Researcher: The target is a Wzt C-terminal domain-containing protein from unclassified Candidatus Omnitrophota, possibly just one domain of it, and the binder is a nanobody.

Target: MQVNSAILADFVQENHGKLYITGGGIDTLFANAAPVRHPSLGIAFRLTLSPAELGRTHELEILLVNADGGRIATVKAKIQAERPVQSTGWPVSVPLALNFAQIEFPVFGEYQFELMVNNSSINTIPFRVVQAPTVQRPA

Starting nanobody: QVQLQESGGGLVQAGGSLRLSCAASGNIFSNHSMGWYRQAPGKEREFVAGISEGLRIYADSVKGRFTISRDNAKNTVYLQMNSLKPEDTAVYYCAALPAPFQADYWGQGTQVTVSS

In silico complex, binder last:
């Protein structure tokens, strides 16, 4: 199983095989102070499956990991991609959308989301959480 | 106006089976992935299963005992529950999902009671 695309966004939705991505392309989150409580962070994947993987149940794990390898959050699920009714020769792919609400980052620094399938890491999305620059207040 | 309506709950003995149904309005069904959540007494509502285009997703806790399916012609989603345990006793909610663990719309719920 391979990842065609992976993106962080403010919010993601899947509908009829399409991903709807609001505020995509995040690599940096800004906050005034740690611990940081972020209201909404979305992850979108498009997964390509081999013919042997279709119709089978796969174990999915999405980890949020800090710079020291500590797990901040973990999502576990089982996924099953359907065989197409008619083979077209085009690789089967499925979208996956996940939103984290009110996610807490204990410290500023580097983080990553890691996508694991059947205990094997198949993708990582690095990002950082940084202190916002001091903003001059207008008169 | 009812947008999601569950049916098929009831009392069943441990080891038994039930099939839940959820009829969805066309605009919800056409605009969302569909799923099931449950809430046991004194517990938070938890994700059970979701179905989108070509993909089925299950909570780890149901470990191959539950199967989600859909009938697009009837705008209906199903939850087949096999090998039921007393721990599966809960109110089961149909939900319209933007993502597997987040729901925008809920049904009224249907009670499932599994007796020992």
């Amino acid at each position: 199983m391979q990842v065609n695309s992976a993106i962080l966004a403010d919010f993601v939705q899947e509908n009829h095989g399409k991903l709807y991505i609001t505020g995509g392309g995040i690599d940096t989150l800004f906050a005034n102070a740690a611990p940081v409580r972020h209201p909404s962070l979305g992850i979108a994947f498009r997964l390509t499956l081999s013919p042997a993987e279709l119709g089978r149940t796969h174990e999915l794990e999405i980890l949020l990991v800090n710079a020291d390898g500590g797990r901040i959050a973990t999502v576990k699920a089982k996924i099953q991609a359907e065989r197409p009714v008619q083979s077209t020769g085009w690789p089967v792919s499925v979208p996956l959308a996940l939103n984290f609400a009110q996610i807490e980052f204990p410290v500023f620094g580097e983080y990553q989301f890691e996508l694991m399938v059947n205990n094997s890491s198949i993708n990582t999305i690095p990002f950082r959480v940084v202190q916002a620059p001091t903003v001059q207040r207008p008169a | 106006q009812v947008q999601l309506q569950e049916s098929g709950g009831g009392l069943v003995q441990a080891g038994g089976s039930l099939r839940l149904s959820c009829a969805a309005s066309g605009n919800i069904f056409s605009n969302h992935s569909m799923g099931w959540y449950r809430q046991a007494p004194g517990k938070e509502r938890e994700f059970v299963a979701g179905i989108s285009e070509g993909l089925r997703i299950y909570a780890d806790s149901v470990k191959g005992r539950f199967t989600i399916s859909r009938d697009n012609a009837k705008n209906t989603v199903y939850l087949q529950m096999n090998s039921l345990k007393p721990e599966d006793t809960a109110v089961y909610y149909c939900a319209a999902l933007p993502a597997p663990f987040q729901a925008d719309y809920w049904g009224q719920g249907t009670q499932v009671t599994v007796s020992s």

Where do they meet?

Modeller: Mostly along target strands, around Phe11 to His16, Val75 to Glu82 and Val94 to Asn99. The nanobody's CDR1 meets the first stretch, CDR2 pairs backbone to backbone with the second, and CDR3 reaches all three. Numbering is sequential along each chain, with no antibody scheme. All structures and binding effects here are computed, and none is an experimental result.

Researcher: What happens with nanobody swaps Ser30 to Thr and Glu53 to Leu? Ser30 has a backbone hydrogen bond to target His16, and Glu53 rests against that histidine.

Modeller: This candidate is predicted to destabilize the complex greatly, so the starting design remains the reference, our best so far. No reliable pose emerges. Leucine may suit this polar loop poorly, but the two effects cannot be separated.

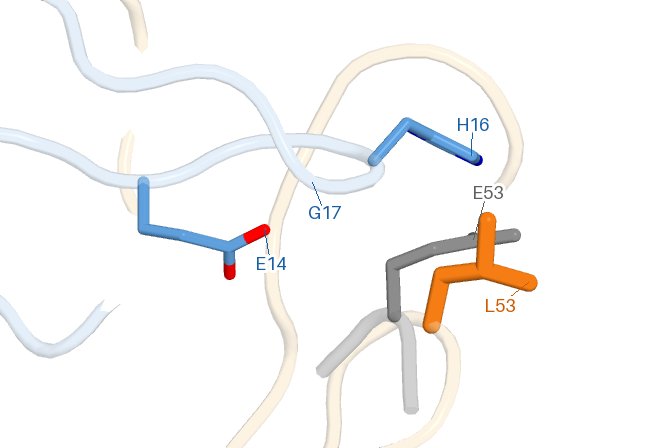
Glu53 to Leu, with the old side chain gray, the new one orange, and target Glu14, His16 and Gly17 blue. These views use one predicted model apiece and draw its polar contacts as dashes; only those that persist from model to model count as bonds in the text.

Researcher: And Arg56 to Ser with Ile57 to Phe? Arg56 pairs with the backbone of target Gln80 and forms a salt bridge with Glu82, while Ile57 lies against target Ile79.

Modeller: Strong destabilization is predicted, with no dependable placement. Serine cannot keep the salt bridge, and phenylalanine may be too bulky for the paired strands.

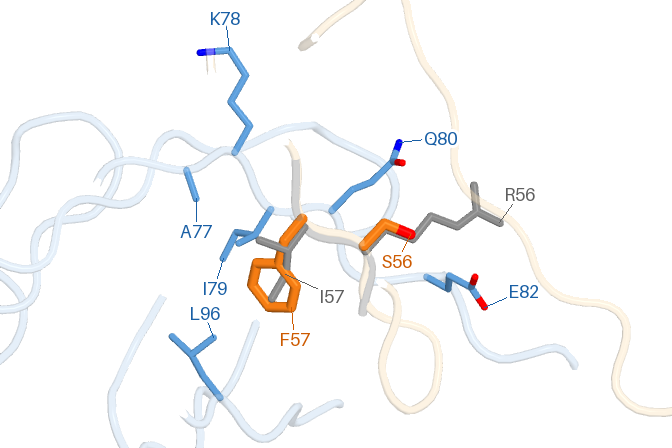
Arg56 to Ser and Ile57 to Phe, overlaid on the reference pose near target Ile79, Gln80 and Glu82.

Researcher: What about Ser30 to Phe and Leu55 to Gly? Ser30 bonds to target His16, and Leu55 contacts target Ala81.

Modeller: They are predicted to destabilize the complex severely, leaving the pose uncertain. Glycine removes a hydrophobic side chain and may loosen CDR2, though the new ring could also interfere.

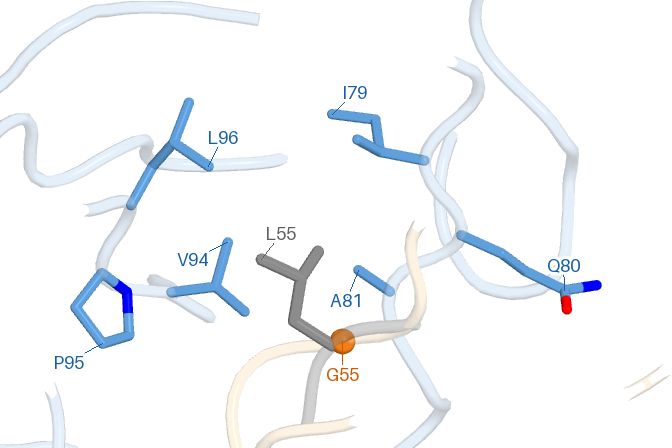
Leu55 to Gly, overlaid on the reference pose near target Ala81 and Val94.

Researcher: Take Phe29 to Leu with Phe101 to Leu. Phe29 has no consistent target contact, whereas Phe101 sits against target Val75 and Leu98.

Modeller: The prediction is a less stable complex. The new contacts are unresolved, but leucine may cover that hydrophobic patch less fully, or CDR1 may miss the internal support of Phe29.

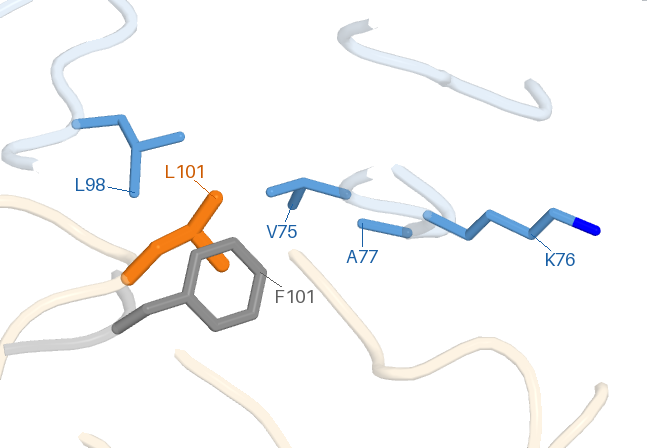
Phe101 to Leu beside target Val75 and Leu98.

Researcher: How do Asn31 to Leu and His32 to Gln fare? Asn31 has a backbone hydrogen bond to target Asn15, and His32 grazes target Gln13 and Asn15.

Modeller: Together they are predicted to destabilize the complex. Without a trustworthy pose, I can only suggest that leucine is a poor match for these polar neighbours.

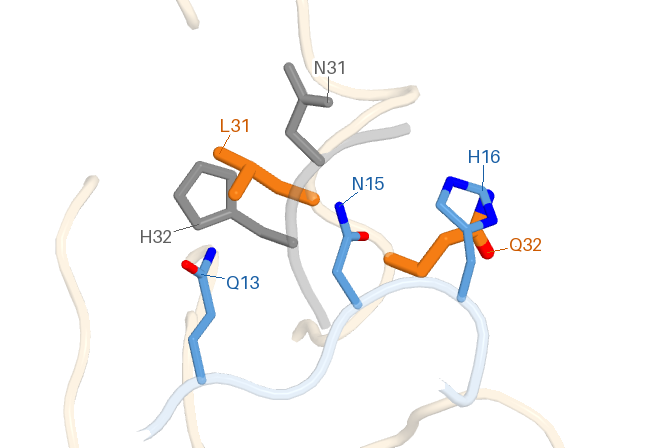
Asn31 to Leu and His32 to Gln near target Gln13, Asn15 and His16.

Researcher: Suppose we swap Ser30 to Leu and Glu53 to Leu, both at contacts with target His16.

Modeller: A large destabilization is predicted, again without a settled pose. Every candidate that changes Ser30 also changes something else, so a need for serine is plausible but unproven.

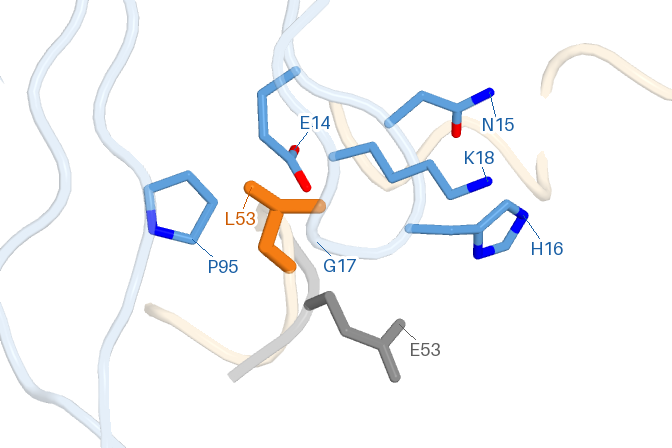
Glu53 to Leu, overlaid on the reference pose near target His16 and Gly17.

Researcher: What of Ile51 to Thr and Tyr58 to Ile? Ile51 makes no lasting target contact, and Tyr58 pairs with the backbone of target Lys78.

Modeller: The complex is predicted to be far less stable, and its arrangement is unclear. Isoleucine could make the same backbone bond in principle, so the original side chains may help hold CDR2 in shape.

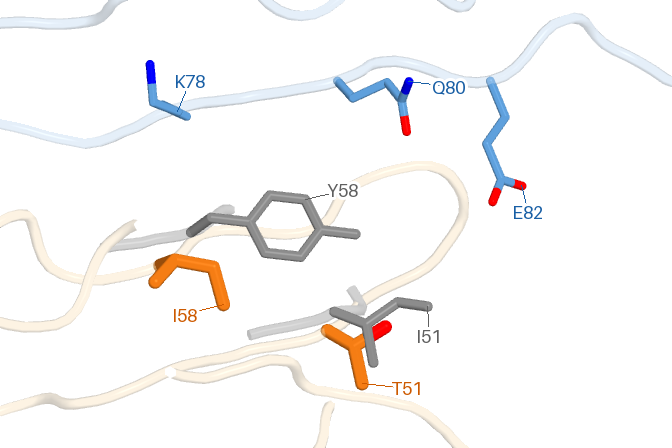
Ile51 to Thr and Tyr58 to Ile, with target Lys78, Gln80 and Glu82.

Researcher: And His32 to Tyr with Gln102 to Glu? His32 brushes target Gln13 and Asn15, while Gln102 lies against target Asn99 and hydrogen-bonds to it.

Modeller: This pair is predicted to destabilize the complex sharply, with no reliable geometry. Glutamate adds a charge and loses the amide's hydrogen-bond donor, which might matter beside Asn99.

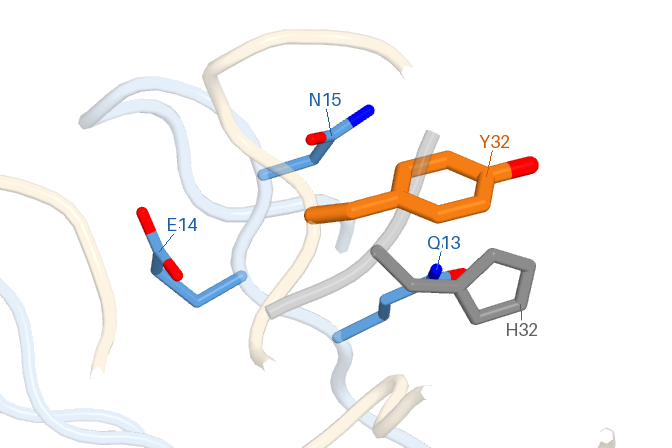
His32 to Tyr, overlaid on the reference pose near target Gln13, Glu14 and Asn15.

Researcher: What about Asn31 to Asp and Pro100 to Leu? Asn31 bonds to target Asn15, and Pro100 only skims target Leu96 and Ala97.

Modeller: This candidate is predicted to stabilize the complex greatly and becomes the reference. Asp31 keeps the backbone bond. Leu100 nestles against Leu96 and Ala97 and gains a backbone-to-backbone hydrogen bond with Ala97, although nanobody Pro98 loses contact with target Phe11. Proline lacks a backbone NH, so supplying one beside a strand is a likely benefit, though Asp31 may contribute too.

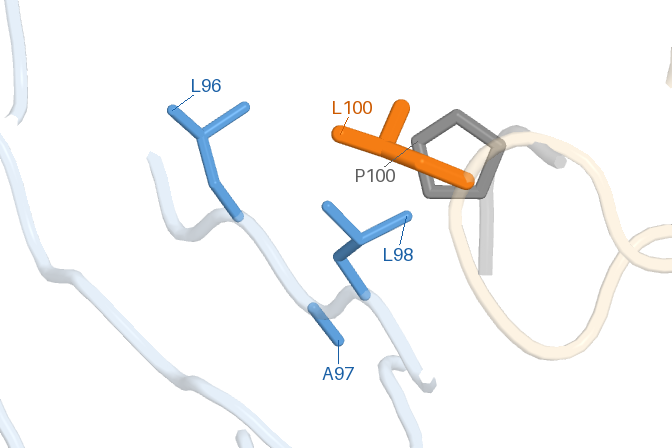
Pro100 to Leu beside target Leu96, Ala97 and Leu98.

Researcher: From there, consider Ser52 to Ile and Leu55 to Phe. Ser52 hardly reaches target Glu14, and Leu55 now contacts target Ala81 and Val94.

Modeller: Predicted stability falls steeply. Ile52 presses against Glu14, and Phe55 spreads over target Ile79, Gln80, Ala81, Val94 and Leu96, but the salt bridge from nanobody Asp60 to target Lys78 disappears. The added bulk may shift CDR2 or shield Glu14 from water, so more contact need not mean a better fit.

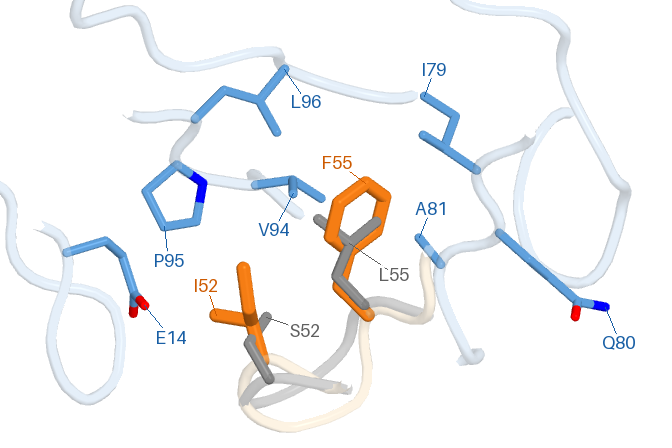
Ser52 to Ile and Leu55 to Phe, with target Glu14, Ala81, Val94 and Leu96.

Researcher: How about Ser52 to Tyr and Arg56 to Tyr? Ser52 is just within reach of target Glu14, and Arg56 bonds to target Gln80 and Glu82.

Modeller: These are predicted to destabilize the complex heavily. Tyr52 still only grazes Glu14. Tyr56 keeps the backbone bond and lies against Gln80 and Glu82, but a hydrogen bond replaces the salt bridge. Nanobody Glu53 and Leu55 gain contacts with target Gly17 and Leu96, respectively. Losing the charge pair may outweigh those gains.

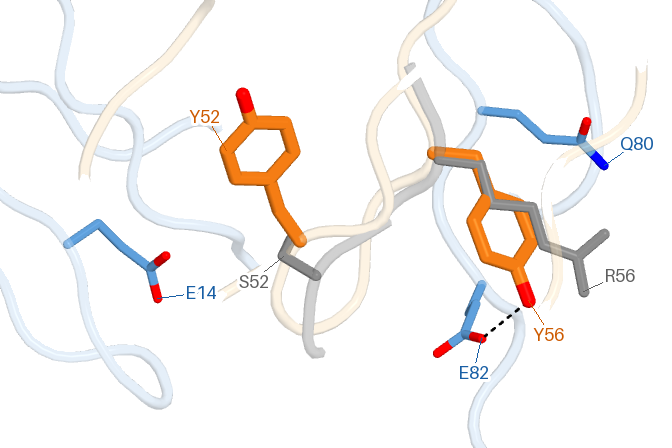
Ser52 to Tyr and Arg56 to Tyr near target Glu14, Gln80 and Glu82.

Researcher: Take Asp31 to Gln with His32 to Tyr. Asp31 has the backbone bond to target Asn15, which His32 lightly touches.

Modeller: The swaps are predicted to stabilize the complex, and both join Leu100 in the new reference. Gln31 keeps the bond and Tyr32 the light touch, so the contacts do not explain the gain. Tyr32 also appears in the unfavorable candidate with Glu102, which casts suspicion on that glutamate, although the backgrounds differ.

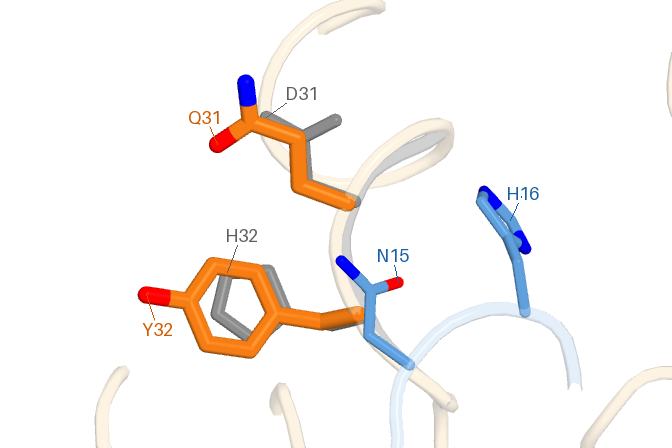
Asp31 to Gln and His32 to Tyr beside target Asn15 and His16.

Researcher: What do Phe29 to Leu and Tyr58 to Asp do? Phe29 now brushes target His16, and Tyr58 pairs with the backbone of target Lys78.

Modeller: A much less stable complex is predicted. Leu29 has no persistent target contact. Asp58 retains the backbone bond, but nanobody Lys63 loses its contact with Lys78. Both replacements of Tyr58 remove a ring, as does Leu29 in both its candidates, so either aromatic may provide structural support.

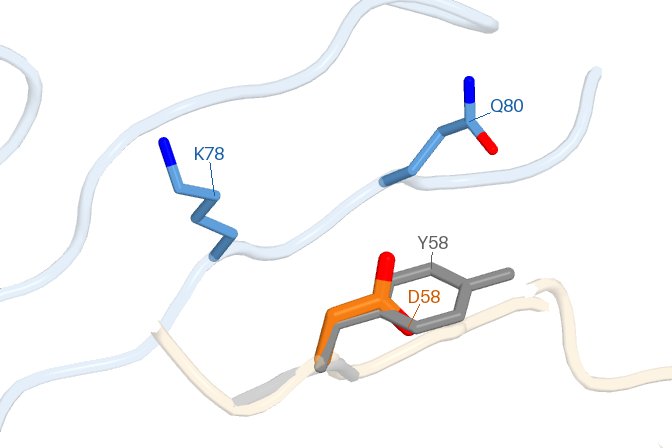
Tyr58 to Asp beside target Lys78 and Gln80.

Researcher: And Ala99 to Val with Gln102 to Leu? Nanobody Ala99 sits against target Ala97, and Gln102 hydrogen-bonds to target Asn99.

Modeller: They are predicted to destabilize the complex strongly, and no convincing pose remains. Valine may crowd a close fit, while leucine's side chain cannot hydrogen-bond. Like glutamate, it lacks glutamine's amide.

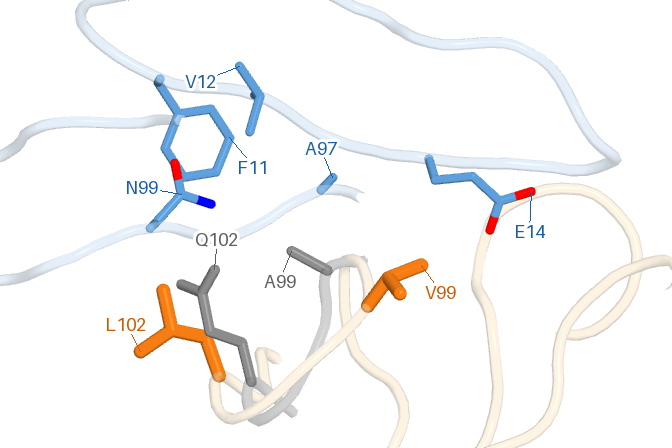
Ala99 to Val and Gln102 to Leu, with target Phe11, Ala97 and Asn99.

Researcher: What about Gly54 to Arg and Arg56 to Thr? Gly54 pairs with the backbone of target Glu82, while Arg56 pairs with target Gln80 and forms the salt bridge to Glu82.

Modeller: The predicted destabilization is large. Both backbone pairings survive, Arg54 leans on target Glu82 and Pro84, Thr56 adds a hydrogen bond to the Gln80 backbone, and Leu100 regains contact with target Leu96. Yet the salt bridge is gone. All three replacements of Arg56 remove its charge, suggesting that it matters, though none comes alone.

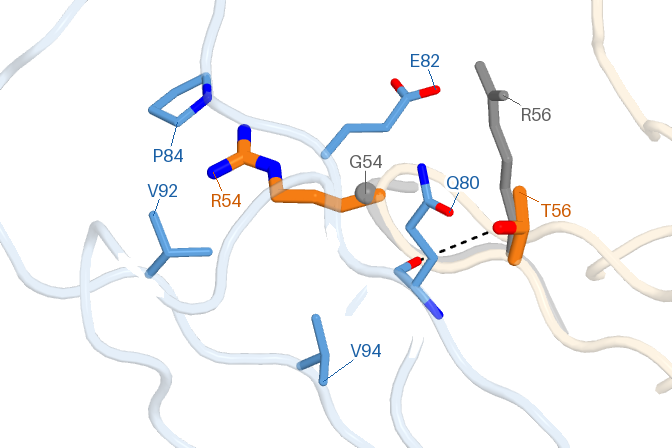
Gly54 to Arg and Arg56 to Thr near target Gln80, Glu82 and Pro84.

Researcher: Which design comes out best overall?

Modeller: The one carrying Asn31 to Gln, His32 to Tyr and Pro100 to Leu. Together these are predicted to stabilize the complex greatly relative to the start, with moderate confidence in the modelled interface.

Final nanobody: QVQLQESGGGLVQAGGSLRLSCAASGNIFSQYSMGWYRQAPGKEREFVAGISEGLRIYADSVKGRFTISRDNAKNTVYLQMNSLKPEDTAVYYCAALPALFQADYWGQGTQVTVSS

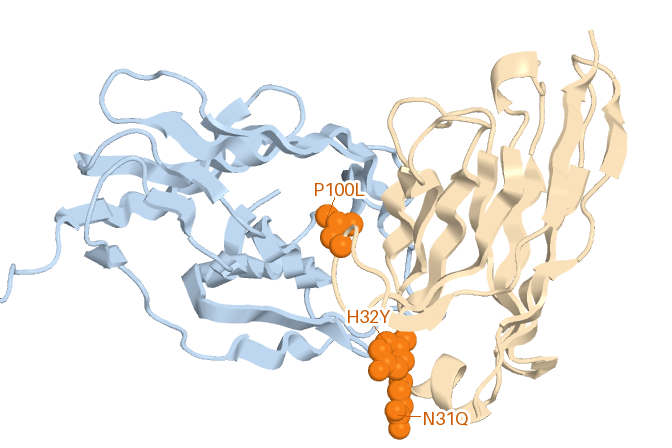
The final complex, with the target pale blue, the nanobody pale orange and side chains that differ from the start as orange spheres.

Researcher: So what does this target want from a binder?

Modeller: The predictions favor backbone pairing supported by well-fitted side chains. Nanobody Gly54, Arg56 and Tyr58 pair with target Glu82, Gln80 and Lys78, while Pro98 and Leu100 pair with target Glu14 and Ala97. Position 100 appears to benefit from a free backbone NH.

They also favor a positive Arg56 facing target Glu82, a negative Asp60 facing target Lys78, and polar Ser33 and Gln102 bonding to target Glu14 and Asn99. Hydrophobic contact comes from the nanobody's medium-sized Leu55 and Ile57, small Ala99 and aromatic Phe101. In CDR1, Gln31 with Tyr32 is the preferred pair.

They disfavor candidates that add bulk at nanobody positions 30, 52 or 99, put leucine at 53, strip the rings from 29, 58 or 101, or lose the charge at 56 or the amide at 102. Because every swap comes in a pair, each single-position preference remains an inference.